# Fitting a minibinder to a winged helix domain

The surface our binder covered belonged to a winged helix DNA-binding domain-containing protein from Pseudomonadota. It was mostly helical, with an exposed glycine and valine, several basic side chains, an aspartate and an adjoining polar loop.

The target sequence: MSDTPNLSADDINDLIHGRVRLAAMAYIAGAGDADFTAIKKAVNTSDGNMSVHLRKLEDAGYLAVTKGYNERKPQTIYALTDAGRAAWHEYLEKMRQLLVET

The starting minibinder, 94 residues long: HESEEEREARERAVEEAFAEVIDPAVKELLEEGILSEREKFDIVEALVEYGEEGGEEKLEKVRRLLRENPEVKEYIRRSPKYEKHKELLSLLFQ

Predicted complex (target, then binder):
């Protein structure tokens, strides 16, 4: 007889649940949009590490990327897509459920 | 079978070595035109994946990319911080 289902780590979005990607998603969700430098500073990691993690989120369809210039300097702006916002809210809801169950 | 503590230790060791030794190497070699943007990205991505997932497959991918880019290994070996990270770097350089 199967036991009562239990919310487990397997229900958690592993792409978002990484330390760096979680911090990046949280920051961007709160800021609305943010450039690479702002995200990197908020997450407190190296350029290369931040770049790889943001690319993983972009490849999953969670981030929209706009490239432009600020005072003739290249600037890359990140924002959550509709899919990214949905995945973020689902992640938070699953975390809330895990914390409520003891 | 890997414990949570072992996983966290690996991930932290990779992050520290990356920040102190590997990132400076790939940034400098990219600036000098010796390493391409793609090669830098592939190396960093492989390191991230090894740090998070571990395992022989991910480790071998890091080793292969470093063998294919010996200038990165050479630069790292000259770092004053090499000795601090020698255990991990020796593993990656195999």
């Amino acid at each position: 007889m199967s036991d009562t289902p239990n919310l487990s780590a397997d229900d958690i979005n592993d792409l978002i649940h990484g330390r760096v990607r979680l911090a990046a998603m949280a920051y961007i969700a709160g800021a609305g949009d943010a450039d690479f430098t702002a995200i990197k500073k908020a997450v407190n990691t190296s350029d290369g590490n931040m770049s790889v993690h943001l690319r993983k989120l972009e490849d999953a369809g969670y981030l929209a990327v706009t490239k432009g210039y600020n005072e003739r300097k290249p600037q890359t702006i990140y924002a959550l897509t509709d899919a990214g916002r949905a995945a973020w809210h689902e992640y938070l809801e699953k975390m809330r459920q895990l914390l409520v169950e003891t | 079978h890997e414990s949570e503590e072992e996983r966290e230790a690996r991930e932290r060791a990779v992050e520290e070595a990356f920040a102190e030794v590997i990132d400076p190497a790939v940034k400098e070699l990219l600036e000098e035109g010796i390493l391409s943007e793609r090669e830098k990205f592939d190396i960093v991505e492989a390191l991230v994946e090894y740090g998070e997932e571990g395992g022989e497959e991910k480790l071998e991918k890091v080793r292969r990319l470093l063998r294919e880019n010996p200038e990165v290994k050479e630069y790292i070996r000259r770092s004053p911080k090499y000795e601090k990270h020698k255990e991990l770097l020796s593993l990656l350089f195999q």

The binder met this surface with two helices. On helix 1, E15 and K27 formed salt bridges with target R19 and D47, while F18 and D23 lay against target S46. On helix 2, F41, V44, E45 and V48 gathered around target V52, and E49 and E52 paired with target K56 and R21.

Every structure and binding outcome here was computed, not measured. Each candidate carried one substitution and was compared with the working design, the best one up to that point.

## The acidic residues of helix 2

When E49D went into the binder, predicted affinity for the target rose. Glutamate had formed a salt bridge with target K56, and aspartate kept it, while binder V44 lost contact with target G48. The shorter acid may have held the bridge with less flexibility to give up, though the contacts alone did not explain the gain. E49D was carried forward.

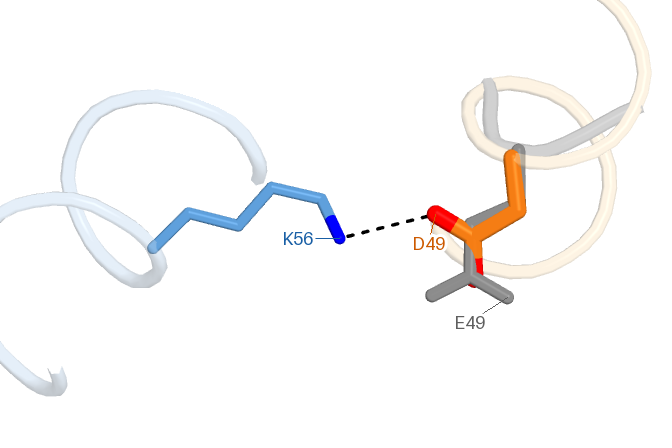
E49D beside target K56, with the old side chain in gray, the new one in orange and the target in blue. The close-ups each come from a single predicted structure, whose polar contacts are dashed; the description keeps to bonds found in a majority of the models.

With E52T, the modelled complex seemed more loosely bound. Glutamate had paired with target R21, whereas the threonine could not be placed reliably. Losing the charge pair was a plausible cause, and E52 stayed.

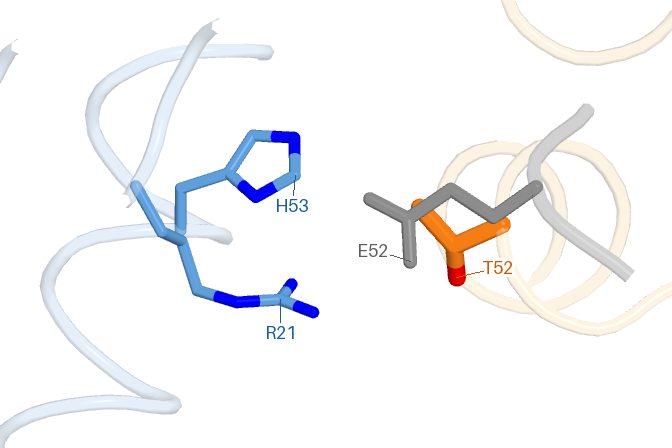
E52T with target R21 and H53.

## Around the target's G48, N49 and V52

If F18L were made, the prediction said, binding would be greatly improved. On helix 1, phenylalanine had rested against target G48 and N49, while leucine touched only N49. Meanwhile, binder D23 gained a hydrogen bond to the G48 backbone, and binder V44 regained its contact with that glycine. Removing the bulky ring perhaps let both helices settle more closely. F18L joined E49D in the working design.

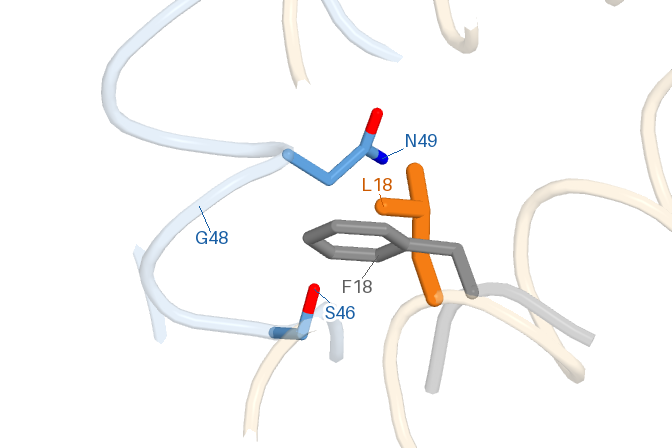
F18L with target S46, G48 and N49.

The D49F candidate, built from that design, was predicted to be much the weaker binder. Its ring lay against target V52, H53 and K56, replacing the salt bridge to K56. Binder E52 picked up that lysine, and binder E4 and R7 gained hydrogen bonds to target H17. However, binder D23, K27 and E45 lost their respective contacts with target G48, D47 and V52. The ring seemed to have shifted the interface at too high a price, so D49 remained.

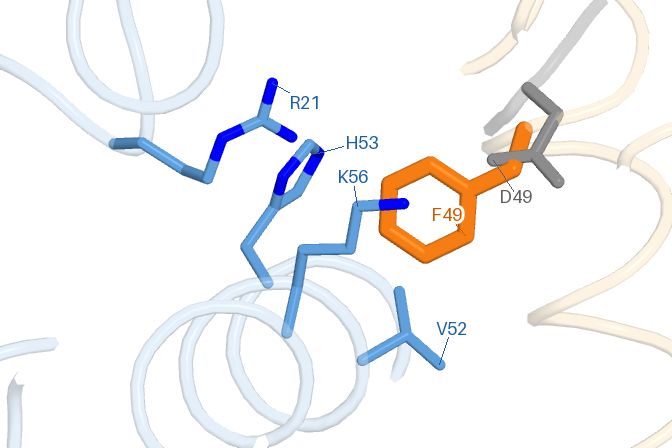
D49F with target R21, V52, H53 and K56.

When V48L was put into helix 2, computed affinity fell sharply. Valine had nestled against target V52 and H53. Leucine met N49 and V52 instead, and binder D23 lost a hydrogen bond to target S46. There was probably too little room for the longer side chain, and valine was kept.

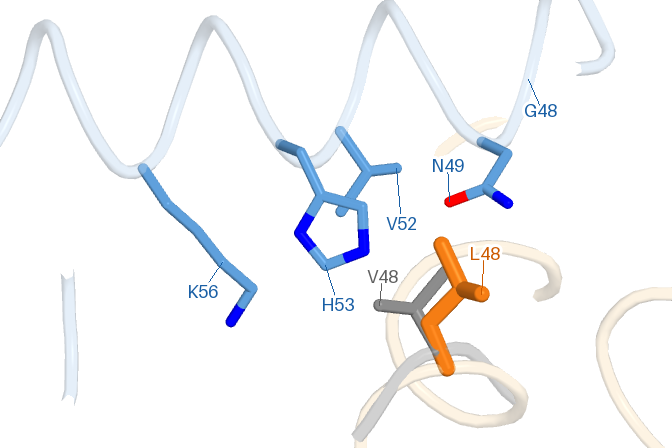
V48L among target G48, N49, V52, H53 and K56.

With L18P, the predicted complex looked far more loosely bound. Leucine had leaned on target N49, but no trustworthy arrangement emerged for the proline candidate. Proline lacks the backbone amide hydrogen that helices rely on, so it may have distorted helix 1. Leucine stayed.

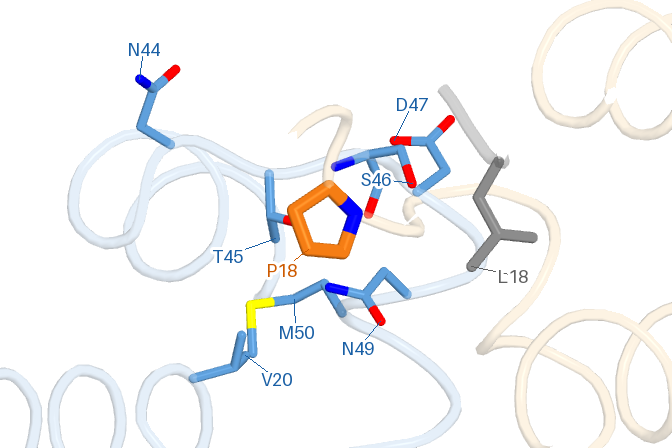
L18P, laid onto the earlier design's pose, with target residues including T45, S46 and N49.

## Along the face of helix 2

Were E52Q made, binding would be expected to suffer. Glutamine still reached target R21, but a hydrogen bond replaced the salt bridge. Because the two side chains are nearly the same size, this comparison suggested that the charge itself mattered. The substitution was set aside.

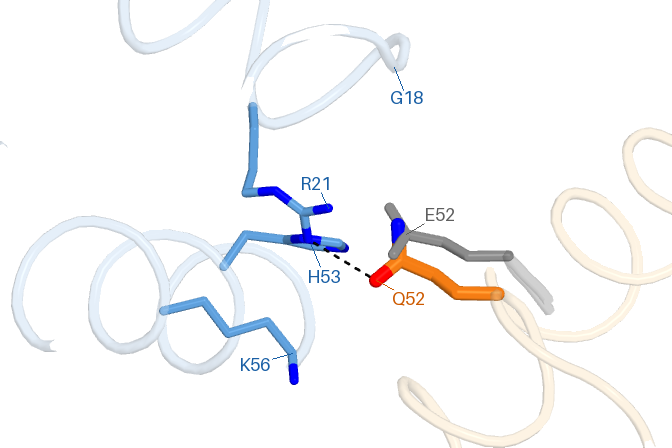
E52Q with target G18, R21, H53 and K56.

The V44I candidate was modelled as neither stronger nor weaker than the working design. Isoleucine covered target G48 and V52 just as valine had. Elsewhere, binder D23 lost its hydrogen bond to target S46 and came near the like charge of target D47. The extra carbon apparently brought no net benefit, and V44 was retained.

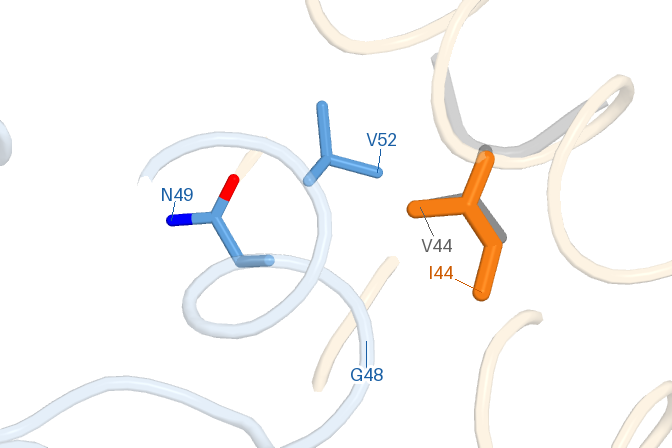
V44I with target G48, N49 and V52.

When E52A went in, predicted affinity dropped steeply. The salt bridge to target R21 vanished, and alanine found no lasting contact. It offered neither reach nor polarity, which probably accounted for so large a loss. The working design kept its glutamate.

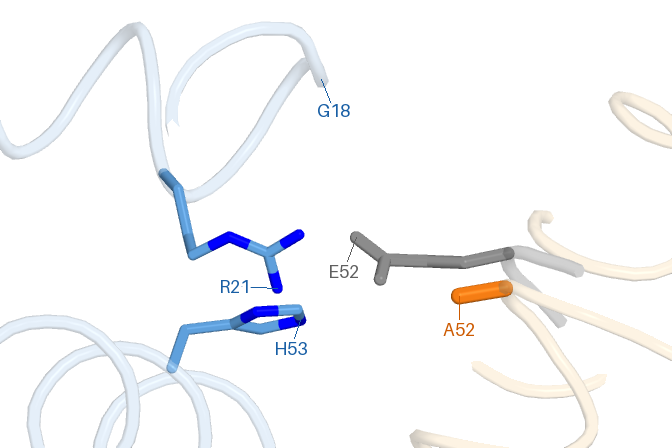
E52A with target G18, R21 and H53.

## Helix 1, the polar loop and target R19

With E15Q, the computed complex seemed less tightly bound. The salt bridge to target R19 gave way to a hydrogen bond with target N49. A neutral amide was apparently a poor exchange for an acid beside this basic patch, and it was not adopted.

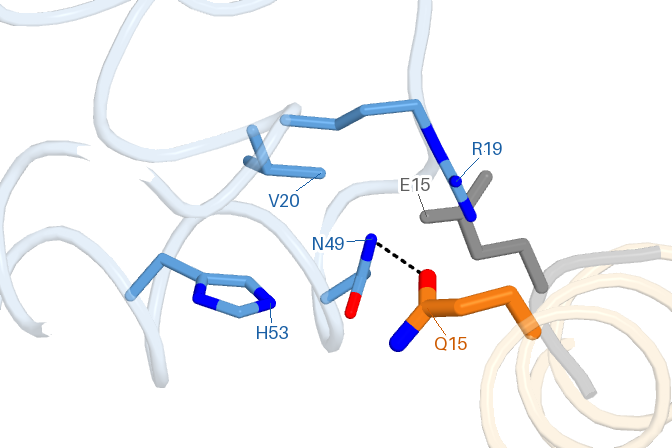
E15Q with target R19, V20, N49 and H53.

If D23Y were made, binding would probably be compromised, according to the model. Aspartate had hydrogen-bonded to target S46 and the G48 backbone. Tyrosine merely lay across target D47 and G48, and the salt bridge from binder K27 to D47 was lost. Bulk seemed unable to replace those polar links, so D23 remained.

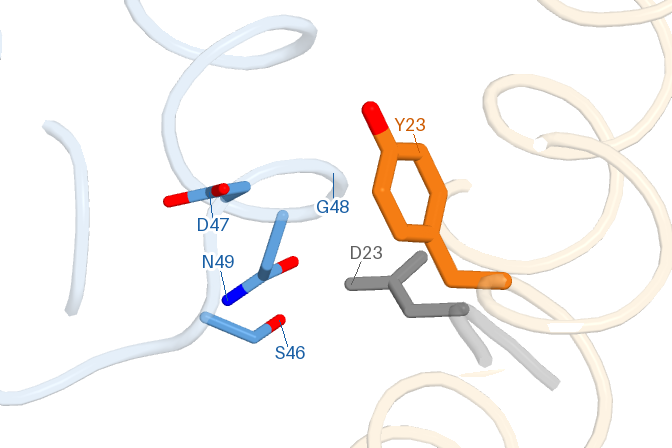
D23Y with target S46, D47, G48 and N49.

The E15D candidate, made from the working design, was predicted to be the stronger binder. Aspartate gave up the salt bridge to target R19 for hydrogen bonds to target T45 and S46, including the S46 backbone, and sat against target T45 and N49. Binder D23 lost its own bond to S46, and binder V44 slipped off target V52. The short acid's fit to the loop apparently outweighed those losses, and E15D was carried forward.

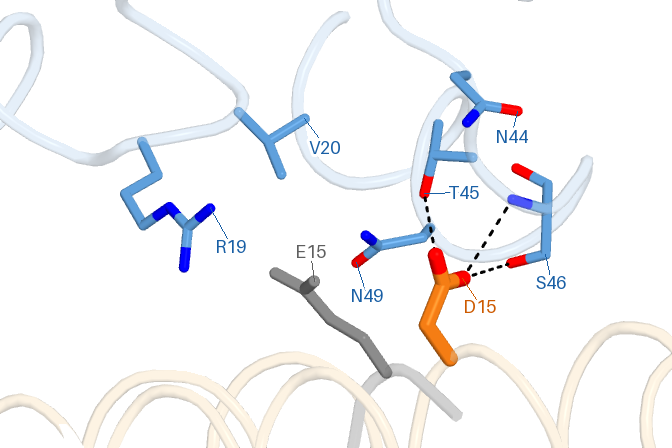
E15D with target residues including R19, T45, S46 and N49.

When E8Q was introduced, predicted affinity held about level. Glutamate had rested against target R19, while glutamine only grazed it. Binder E11 formed a new salt bridge with that arginine, which may have compensated. E8 was left in place.

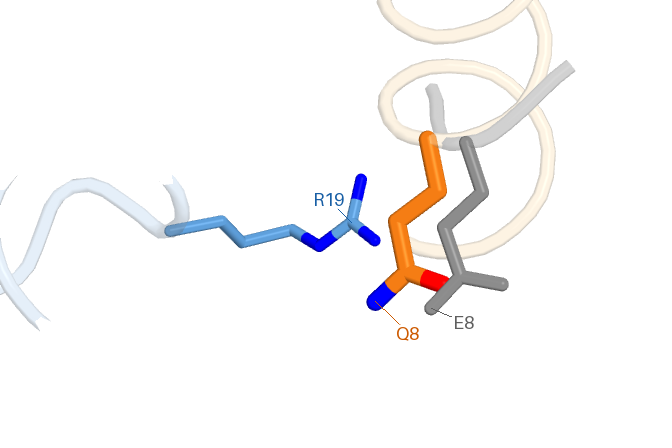
E8Q beside target R19.

## Charged positions on both helices

With D49E, which restored the starting residue, the modelled complex seemed more loosely bound. Both acids paired with target K56, so the contacts again left the difference unexplained. The result agreed with the earlier comparison, and aspartate stayed.

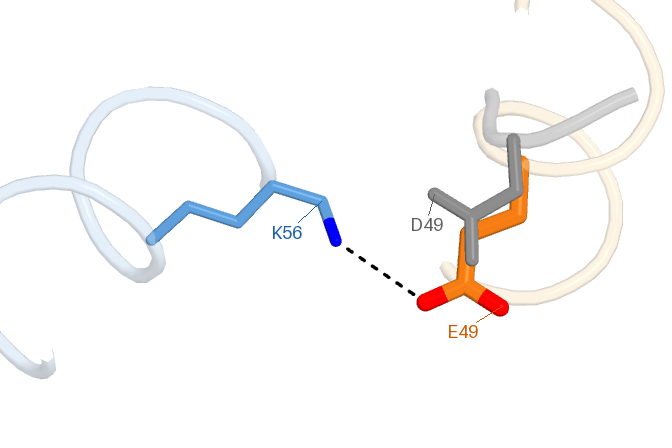
D49E beside target K56.

If E52D were made, binding would be expected to weaken. Aspartate kept the charge but lost the bridge to target R21 and made no stable contact. Binder D15 also stopped touching target N49, and like charges drew together: binder D23 with target D47, and binder K58 with target K56. The shorter acid probably could not span the gap, so E52 was kept.

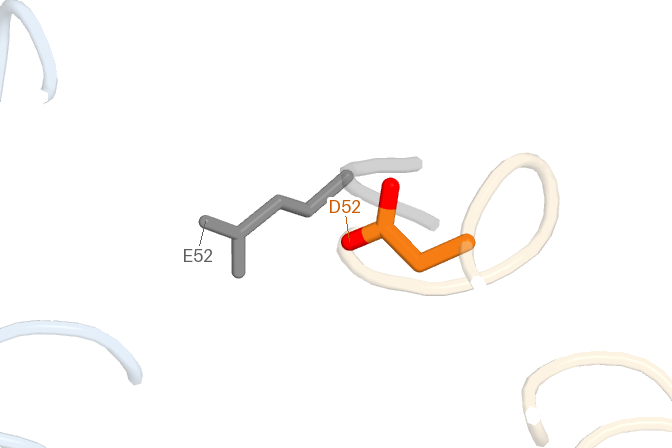
E52D, with the old binder laid onto the new pose.

The D15K candidate was computed to be a far weaker binder than the working design. Where aspartate had hydrogen-bonded to the target loop, lysine only brushed N44 and T45. Binder D23 and V44 recovered their contacts with target S46 and V52, but that was not enough. A long, positive side chain presumably could not stand in for a compact hydrogen bond acceptor, and D15 stayed.

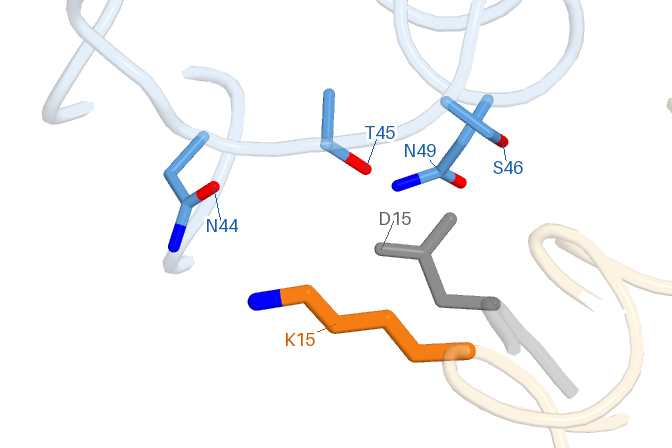
D15K with target N44, T45, S46 and N49.

## The interface as a whole

The best design overall combined E15D, F18L and E49D. It was predicted to bind far better than the start, and its interface was modelled with confidence.

Its sequence: HESEEEREARERAVDEALAEVIDPAVKELLEEGILSEREKFDIVEALVDYGEEGGEEKLEKVRRLLRENPEVKEYIRRSPKYEKHKELLSLLFQ

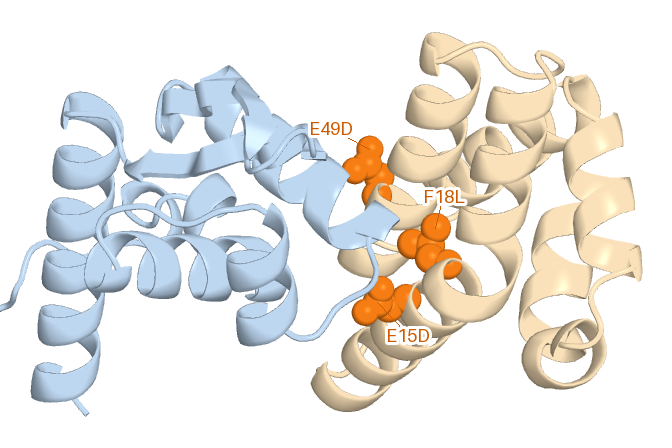
The whole final complex, with the target in pale blue, the binder in pale orange and the side chains changed by E15D, F18L and E49D as orange spheres.

So what did this target want? On binder helix 1, the predictions favored aspartate at 15 for the target's T45 and S46, and aspartate at 23 for its G48 backbone, alongside the untested K27 bridge to target D47. Leucine was preferred at 18, perhaps for the room it left, since it made no steady target contact in the final model.

On helix 2, they favored compact valine at 48 against target N49, V52 and H53, with valine or isoleucine at 44. Acid length mattered: aspartate at 49 for target K56, but glutamate at 52 for target R21. The predictions argued against extra bulk at binder positions 18, 23, 48 and 49, proline at 18, a neutral or positive residue at 15, and anything shorter or uncharged at 52.